Shaping an antibody Fv against a Virgibacillus sigma factor

The surface this antibody covers is helical, with a cluster of acidic side chains beside a stretch of hydrophobic ones. It belongs to RNA polymerase factor sigma-70 from Virgibacillus, possibly a single domain of it. All structures and binding effects described here are computed, and none has been measured.

Target sequence: MAKLVDLTKQAQNSDTAAISIILERFEPKIKASLQQTPIQEQADLYQELRIKLIEMVREFDFNKTYNFTEFKQKQSEFKH

Starting design: VH: EVQLQQSGAELVKPGASVKLSCTASGFTVSSYYMHWVKQRPEQGLEWIGRIKLSAGDTKYDPKFQGKATITADTSSNTAYLQLSSLTSEDTAVYYCARGSSFSYWGQGTTLTVSS VL: DIVLTQSQKFMSTSVGDRVSVTCKASQNILGILAWYQQKPGQSPKALIYSASNRHSGVPDRFTGSGSGTDFTLTISNVQSEDLAEYFCQQDLSDPLTFGGGTKLEIK

Co-folded model of the target and the binder:
């Protein structure tokens, strides 16, 4: 199982398989967020959370002082 | 119930401008992405752009920059598509749609540009 | 721009049959593909989001599948009301783009 840091670096180097693995790892958390959402809104929320995750992975700056744990914490703060 | 009610058909001359409207009910227009889509029989469906006022986010397909202006007004709960310098290529049905998944569509507005 | 190709513009089938509409993307779109139904004289209706998830109220005879660049909408037990044009759409990257459509005729 590859580390999330390494997958993020690979995704930033245009490795679509790496970003797909990241999406799979976060799928349970995304699905959990849908359970609190009315069925009429679930499709939009699912799409928005997946697109946001892709964006966060592509934009992560390894030169900043924060670490990948902070990145995962920002993920858990997704709002409906 | 979520509904998108679009303005009526328009017949306009080349060179004019037109502003199409899409009035939302059952939700607050500023809180969702609102998309505009152009449909012509030979060109199919073309995404024009989107707006989400609460996010300060407005985006266009480059093909429509300079042609289309997308706005929204919270007080009337309405999204707008303005098309400028109309030509026969702008003759189409225009749809508004709500959300990142395009879950709800308006009924469409037919625009005819004819000399 | 991401190009979506629906190689068959027209398809003909019979009530009770199974039919598959295909969509090929010019690059991997990470499963962020939607399907729409447009009946004659009507606006598009959302069927499938993220390749395989049915929107609320869509009959279970509509099934989305595929990944990477190759996607399929399968209609089992085709009904006469399924007479429509079917479009795929990618939502991954701006500008958002649609396939050219596949018109399904029911005999």
């Amino acid at each position: 199982m590859a580390k999330l840091v390494d997958l993020t670096k690979q995704a930033q180097n245009s490795d679509t398989a790496a970003i797909s693995i990241i999406l799979e790892r976060f799928e349970p958390k995304i699905k959990a967020s849908l359970q609190q959402t009315p069925i009429q809104e679930q499709a939009d929320l699912y799409q928005e959370l997946r697109i946001k995750l892709i964006e966060m992975v592509r934009e992560f700056d390894f030169n900043k002082t924060y670490n990948f744990t902070e990145f995962k914490q920002k993920q858990s703060e997704f709002k409906h | 119930e979520v509904q998108l009610q679009q303005s009526g058909a328009e017949l306009v001359k080349p060179g004019a401008s037109v502003k199409l409207s899409c009035t939302a009910s059952g939700f607050t227009v500023s809180s969702y992405y609102m998309h505009w889509v152009k449909q012509r029989p030979e060109q199919g469906l073309e995404w024009i752009g989107r707006i989400k006022l609460s996010a300060g986010d407005t985006k266009y397909d480059p093909k429509f920059q300079g042609k289309a202006t997308i706005t929204a007004d919270t007080s009337s709960n309405t999204a707008y598509l303005q098309l400028s310098s109309l030509t026969s290529e702008d003759t189409a049905v225009y749809y508004c749609a709500r959300g990142s998944s395009f879950s709800y569509w308006g009924q469409g507005t037919t625009l005819t540009v004819s000399s | 721009d991401i190009v979506l190709t629906q190689s068959q513009k027209f398809m003909s089938t019979s009530v009770g049959d199974r039919v598959s509409v295909t969509c090929k993307a010019s690059q991997n779109i990470l499963g962020i593909l939607a399907w729409y139904q447009q009946k004659p004289g009507q606006s598009p209706k959302a069927l499938i989001y993220s390749a395989s998830n049915r929107h609320s109220g869509v009959p279970d005879r509509f099934t989305g599948s595929g990944s990477g660049t190759d996607f399929t909408l399968t209609i089992s037990n085709v009904q006469s009301e399924d007479l429509a044009e079917y479009f795929c759409q990618q939502d991954l990257s701006d500008p958002l783009t649609f396939g050219g459509g596949t018109k399904l005729e029911i005999k």

Numbering runs sequentially along each chain and follows no antibody scheme. Binder residues carry the label VH or VL, and unlabelled residues are the target's. Each mutant is built on and compared with the baseline, the best design so far.

Problem: VH Ser103, in CDR-H3, hydrogen-bonds to Asp44. Is the VH S103F mutant predicted to bind more tightly or more loosely than the baseline?

Solution: Neither; predicted affinity is about the same, and the baseline stands. The phenylalanine makes no steady contact, which suggests that the serine's hydrogen bond is dispensable.

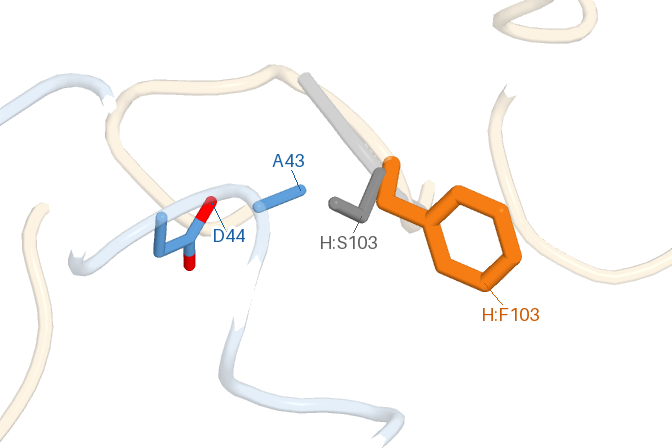
VH S103F near Ala43 and Asp44, with the old side chain gray, the new one orange and the target's residues blue. Here and below, any dashes link polar atoms that lie close in one sampled model; only those that persist from model to model count as bonds in the text.

Problem: VH Tyr33 grazes Glu48, VH Ser100 bonds to Asp44 and Glu48, and VL Ser56 brushes Ile39. Is VH Y33R/S100T with VL S56Y tolerated without loss of predicted affinity?

Solution: Yes, predicted affinity even improves, and this mutant becomes the baseline. VL Tyr56 packs against Ile39 and Gln40, while VH Thr100 rests on Gln47 and Glu48, still hydrogen-bonding to the latter. VH Arg33 has no steady partner, though its charge may suit the acidic surface. Added packing is a plausible cause, but no mutation is isolated.

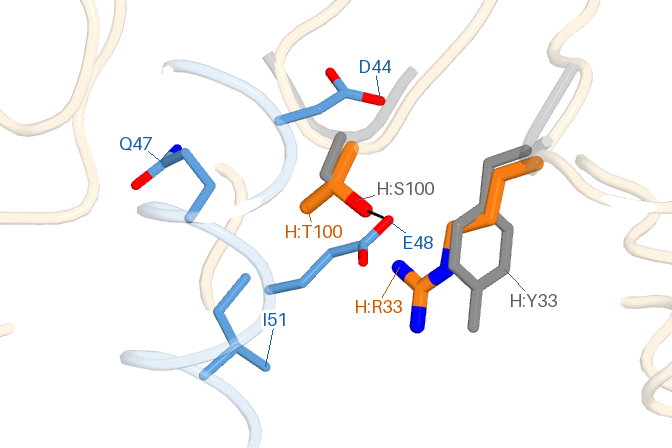
VH S100T and Y33R with Asp44, Gln47, Glu48 and Ile51.

Problem: VL Leu30 packs on Ile19 and Ile54 and bonds to Arg50 through its backbone. VL Leu92 also meets Ile54, VL Tyr56 covers Ile39 and Gln40, and VH Ser103 now only skims Ala43 and Asp44. A colleague expects VH S103Y with VL L30V/Y56P/L92S to bind more poorly. Do the predictions agree?

Solution: They do, so the baseline stays. VL Val30 shifts to Thr16 and Ile19, VL Ser92 trades packing for a backbone bond to Arg58, VL Pro56 keeps only Ile39, and VH Tyr103 finds no partner. Withdrawing two leucines from Ile54 probably costs hydrophobic burial.

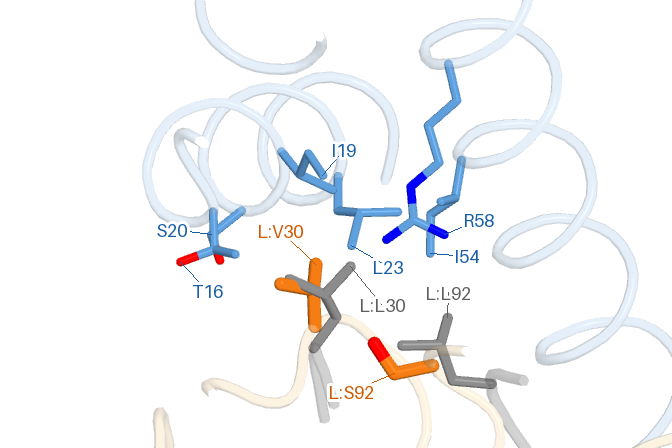
VL L30V and L92S with Thr16, Ile19, Ile54 and Arg58.

Problem: VH Tyr32 and VH Gly99 lie at the fringe of Asp44, while VL Ser50 packs on Tyr46 and hydrogen-bonds to Gln47. Report the expected outcome of VH Y32I/G99R with VL S50V.

Solution: Binding is likely impaired, and the mutant is dropped. VH Arg99 forms salt bridges with Glu41 and Asp44, VH Ile32 has no steady contact, and VL Val50 packs more widely but lacks a hydroxyl for Gln47. VH Thr100 loses Glu48 and VH Ser101 loses its backbone bond to Asp44, so the arginine may crowd its own loop.

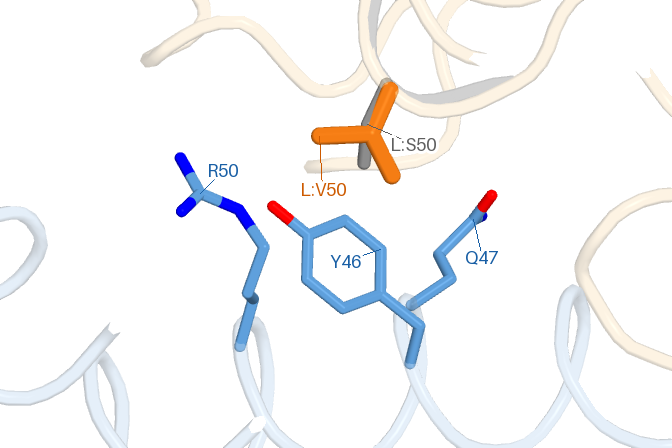
VL S50V with Tyr46, Gln47 and Arg50.

Problem: VH Tyr32 grazes Glu41 and Asp44, VL Asp91 grazes Gln47 and Ile51, and VL Leu30 and VL Tyr56 lie against isoleucines. Does VH Y32L with VL L30R/Y56E/D91F leave predicted binding unchanged?

Solution: No, predicted binding goes down, and the baseline holds. VL Arg30 lies on Thr16, Ile19 and Ile54, VL Glu56 keeps only Ile39, and VH Leu32 and VL Phe91 contribute little contact. Placing charges against hydrophobic side chains may be the cost.

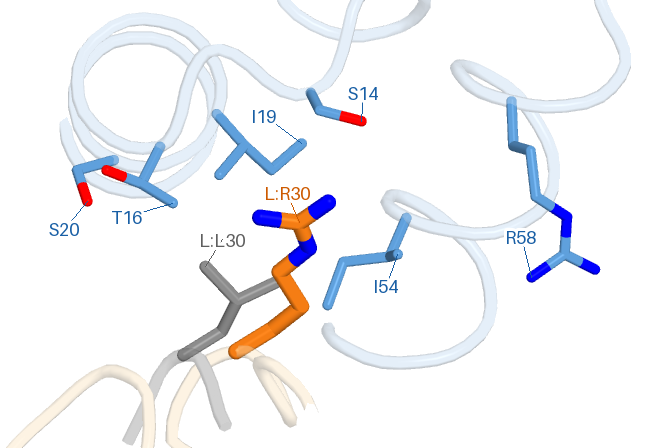
VL L30R with Thr16, Ile19, Ile54 and Arg58.

Problem: VH Thr100 engages Gln47 and Glu48, VH Ser103 skims Asp44, and VL Tyr56 covers Ile39 and Gln40. Is VH T100D/S103D with VL Y56K a tighter or a looser binder in the model?

Solution: Far looser in the model, and it is discarded. Both aspartates sit near Asp44, VH Asp100 also faces Glu48, and VL Lys56 lets go of Gln40. Repulsion between carboxylates is the likeliest explanation.

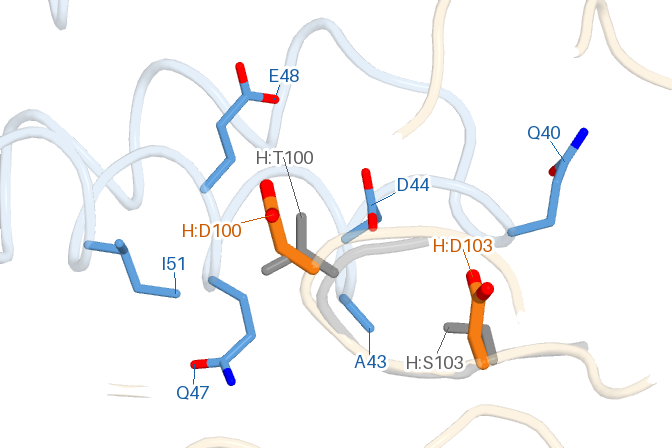
VH T100D and S103D with Asp44, Gln47 and Glu48.

Problem: VL Leu30 spans Ile19 and Ile54, VL Ser50 bonds to Gln47, and VL His55 brushes Ala43. Is VL L30V/S50T/H55L tolerated without loss of predicted affinity?

Solution: No, predicted affinity falls, and the baseline remains. VL Leu55 packs on Ala43, but VL Val30 again misses Ile54, and VL Thr50 packs on Tyr46 and Arg50 without bonding to Gln47. VH Ser101 also loses a hydrogen bond to Asp44. These small losses may add up.

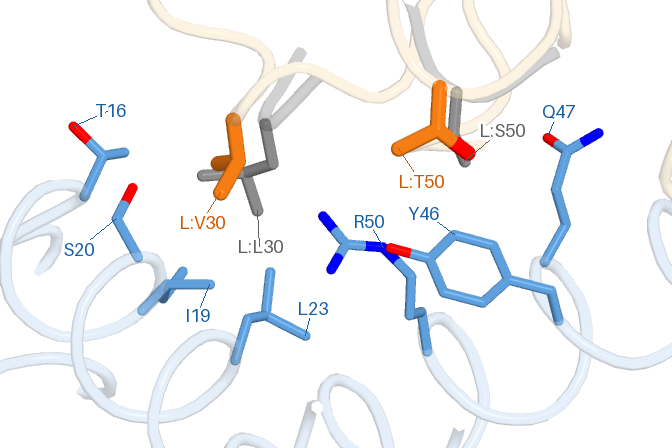
VL L30V and S50T with Thr16, Ile19, Tyr46, Gln47 and Arg50.

Problem: VL Asp91, in CDR-L3, makes only glancing contact with Gln47 and Ile51. My colleague thinks VL D91L binds more poorly than the baseline. Is that the prediction?

Solution: No, predicted binding is comparable, and the baseline is kept. The leucine touches the same two residues just as lightly, so the charge here appears to matter little.

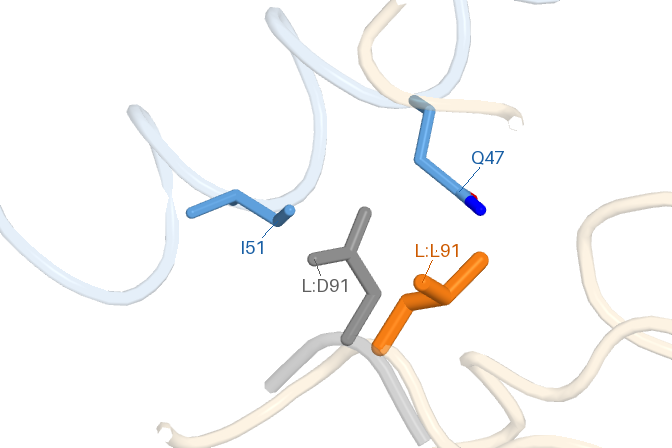
VL D91L with Gln47 and Ile51.

Problem: VH Thr100 bonds to Glu48, VH Tyr104 grazes Gln40, VL Leu30 rests on Ile19 and Ile54, and VL Ser50 meets Tyr46 and Gln47. Report the expected outcome of VH T100D/Y104H with VL L30T/S50R.

Solution: Binding is likely much impaired, and the mutant is set aside. Its modelled placement is too uncertain for contacts to explain the result, although it shares VH T100D with the earlier steep drop.

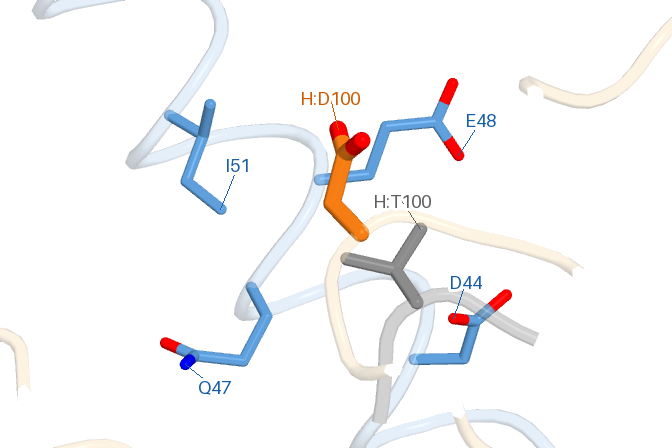
VH T100D with Asp44, Gln47, Glu48 and Ile51.

Problem: VH Thr100 packs on Gln47 and Glu48, VH Tyr104 borders Gln40, and VL Leu30 lies on two isoleucines. Does VH T100G/Y104W with VL L30D leave predicted binding unchanged?

Solution: No, predicted binding drops sharply, so the baseline stays. VH Trp104 packs on Gln40 and VL Asp30 forms a salt bridge with Arg58, but that carboxylate lies against Ile19 and Ile54. VH Gly100, with no side chain, hardly reaches the target. The lost packing and the awkwardly placed charge probably outweigh the gains.

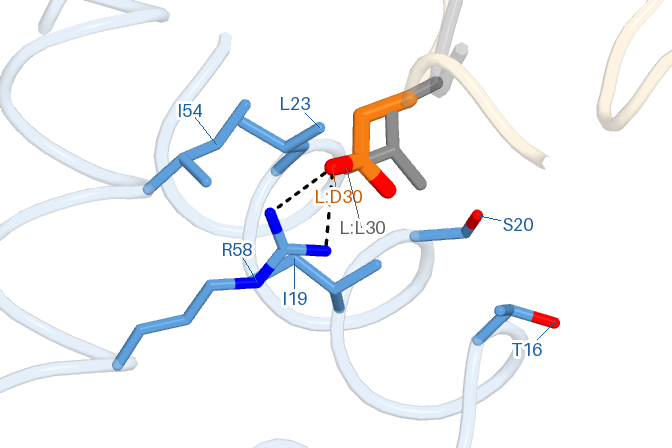
VL L30D with Ile19, Ile54 and Arg58.

Problem: VH Gly99 skims Asp44, VH Tyr104 skims Gln40, and VL Leu30 contacts Ile19, Arg50 and Ile54. Is VH G99Y/Y104K with VL L30I predicted to be tighter or looser?

Solution: Much looser by prediction, and it is not kept. VH Tyr99 reaches Ile51, VH Lys104 has no steady partner, and VL Ile30 moves onto Thr16, Ile19 and Ser20. As with arginine at VH position 99, the next two residues lose bonds to Glu48 and Asp44, hinting that bulk there distorts CDR-H3.

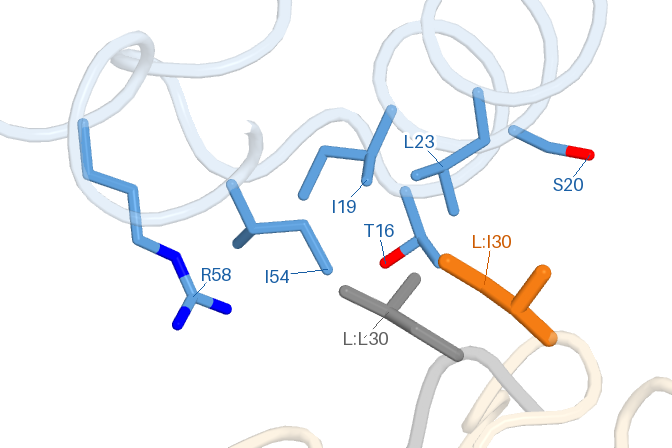
VL L30I with Thr16, Ile19, Ser20 and Ile54.

Problem: VH Thr100 packs on Gln47 and Glu48 and hydrogen-bonds to Glu48. Is VH T100F tolerated without loss of predicted affinity?

Solution: Yes, and predicted affinity rises, making this the new baseline. VH Phe100 covers Gln47, Glu48 and now Ile51, and its backbone bonds to Asp44. Nearby, VH Lys52 pairs with Glu48 but also approaches the target's own Lys52. This lone mutation earns the credit, probably because the ring buries enough surface to outweigh the lost hydroxyl.

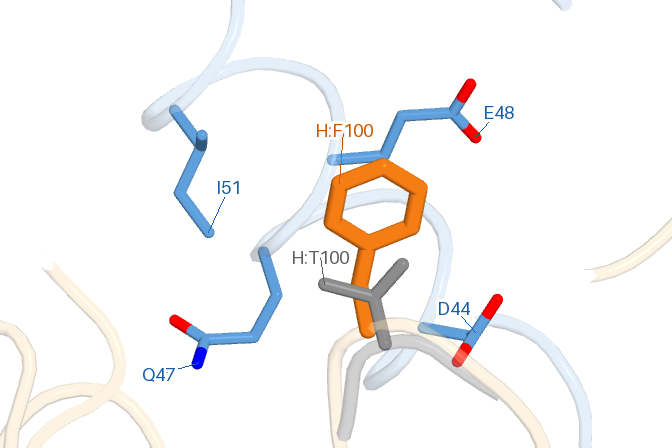
VH T100F with Asp44, Gln47, Glu48 and Ile51.

Problem: VH Phe100 covers Gln47, Glu48 and Ile51, VL Leu92 packs on Ile54, and VL Asp94 has no steady contact. Is my colleague right to expect poorer binding from VH F100T with VL L92F/D94Y?

Solution: Yes, predicted binding is weaker, and the baseline stands. VL Phe92 keeps Ile54 and adds a backbone bond to Arg58, while VL Tyr94 just reaches Glu55. VH Thr100 meets the same residues as the ring and bonds to Glu48, but presumably buries less. Reversing the previous gain could account for the loss.

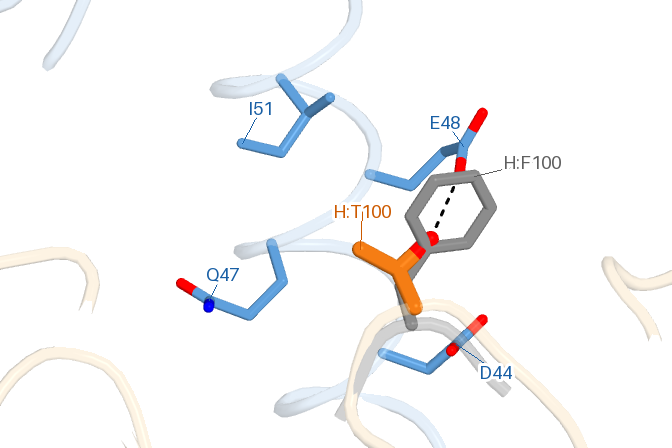
VH F100T with Asp44, Gln47, Glu48 and Ile51.

Problem: VH Phe100 reaches Ile51, VL Tyr56 covers Ile39 and Gln40, and VL Leu92 rests on Ile54. Report the expected outcome of VH F100T with VL Y56S/L92G.

Solution: Binding is likely impaired, and the mutant is dropped. VH Thr100 falls short of Ile51, VL Ser56 only brushes Ile39, and VL Gly92 leaves Ile54. All three side chains shrink, so reduced packing is the natural inference.

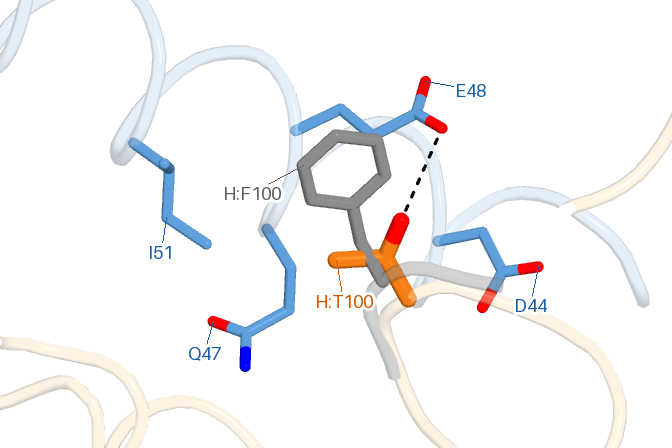
VH F100T beside Gln47, Glu48 and Ile51.

Problem: VH Ser103 grazes Ala43, VL Asp91 grazes Gln47 and Ile51, and VL Leu30 and VL Leu92 share Ile54, with the former also on Ile19. Does VH S103F with VL L30I/D91L/L92F leave predicted binding unchanged?

Solution: No, predicted binding goes up, and this becomes the baseline. VL Ile30 packs on Thr16, Ile19, Ser20 and Leu23. VL Phe92 spreads over Thr16, Ile19, Ile54 and Arg58, bonding to the last through its backbone. VL Leu91 packs on Ile51, while VH Phe103 has no steady contact. Each mutation has appeared before in a neutral or weaker mutant, so the gain may come from the VL side chains fitting together, with the ring covering Ile54 as the isoleucine leaves it.

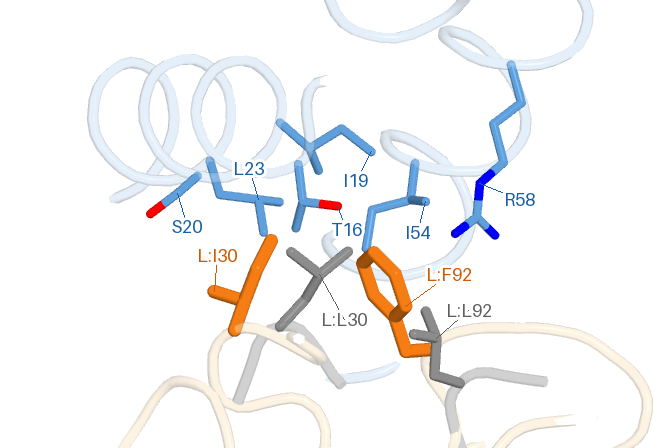
VL L30I and L92F with Thr16, Ile19, Ser20, Leu23, Ile54 and Arg58.

Problem: VH Phe100 now extends from Gln47 to Lys52, VH Ser101 bonds to Asp44 through backbone and side chain, and VL Ala34 has no steady contact. Is VH F100T/S101A with VL A34V predicted to be tighter or looser?

Solution: The prediction is looser, and the baseline holds. VH Thr100 retains only Glu48 and Ile51, VH Ala101 shifts to Gln47, and VL Val34 grazes that same glutamine. Neither VH position bonds to Asp44 any longer, which may compound the loss of the ring.

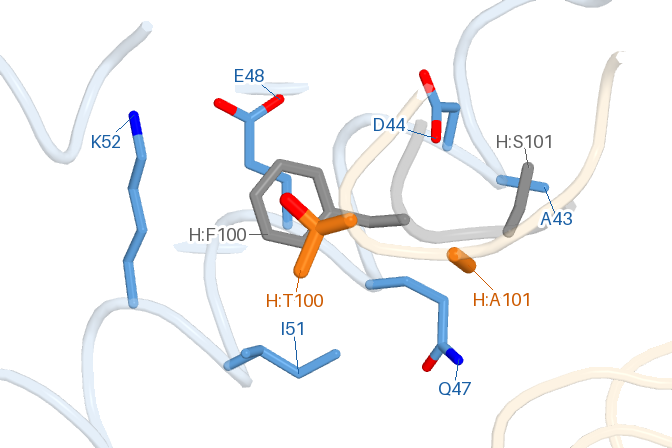
VH F100T and S101A with Asp44, Gln47, Glu48, Ile51 and Lys52.

Problem: VH Arg33 now forms a salt bridge with Glu55, VH Phe100 and VH Ser101 grip Asp44 and its neighbours, and VL Tyr56 covers Ile39 and Gln40. Is VH R33Y/F100T/S101G with VL Y56S tolerated without loss of predicted affinity?

Solution: No, predicted affinity falls steeply, and the baseline is kept. VH Tyr33 swaps Glu55 for Lys52, VH Thr100 no longer reaches Lys52, VH Gly101 keeps only its backbone bond to Asp44, and VL Ser56 loses contact. Several losses probably combine, and their shares cannot be separated.

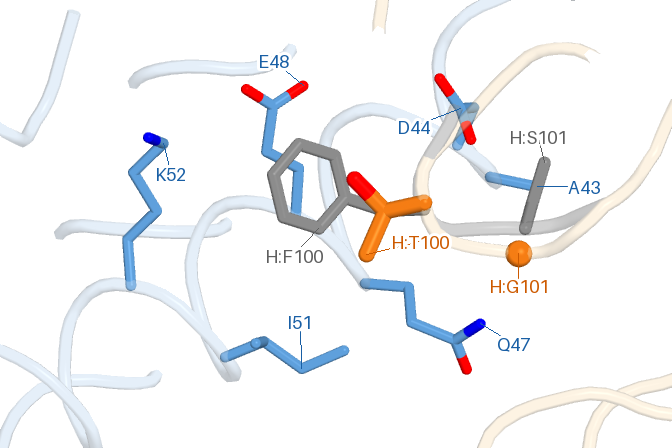
VH F100T and S101G with Asp44, Gln47, Glu48, Ile51 and Lys52.

The best design overall carries VH Y33R/S100F/S103F and VL L30I/S56Y/D91L/L92F. It is predicted to bind far better than the start, and its interface is modelled with confidence.

Final design: VH: EVQLQQSGAELVKPGASVKLSCTASGFTVSSYRMHWVKQRPEQGLEWIGRIKLSAGDTKYDPKFQGKATITADTSSNTAYLQLSSLTSEDTAVYYCARGFSFFYWGQGTTLTVSS VL: DIVLTQSQKFMSTSVGDRVSVTCKASQNIIGILAWYQQKPGQSPKALIYSASNRHYGVPDRFTGSGSGTDFTLTISNVQSEDLAEYFCQQLFSDPLTFGGGTKLEIK

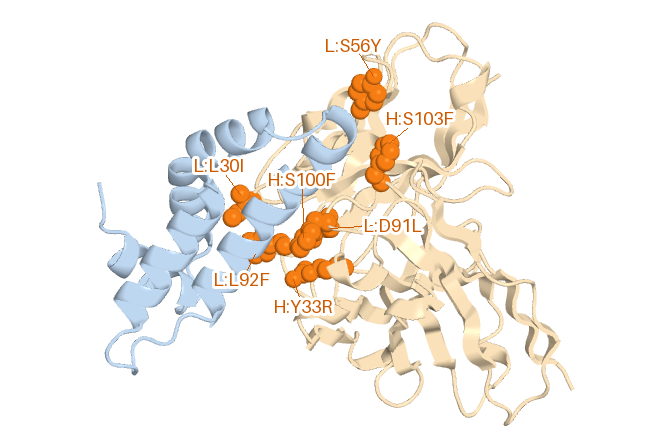
The whole final complex, with the target pale blue, the binder pale orange and the side chains that differ from the start as orange spheres.

The predictions favor broad nonpolar packing on this target. The clearest case is phenylalanine at VH position 100, over Gln47, Glu48, Ile51 and Lys52. With less direct evidence, they favor VL Ile30, VL Leu91 and VL Phe92 together on the patch around Ile19, Leu23, Ile51 and Ile54, and VL Tyr56 on Ile39 and Gln40. Unchanged VL Ile32 and VL Tyr49 complete the packing.

Around this core, the favored design keeps small hydroxyl side chains, VH Ser101 for Asp44 and VL Ser50 for Gln47 and Arg50, and pairs VH Arg98 with Glu41 and VH Arg33 with Glu55. The predictions argue against carboxylates near Asp44 and Glu48, bulk at VH position 99, charge at VL position 30, and smaller side chains at VH position 100 or VL positions 56 and 92, although most of these were tried only in combination.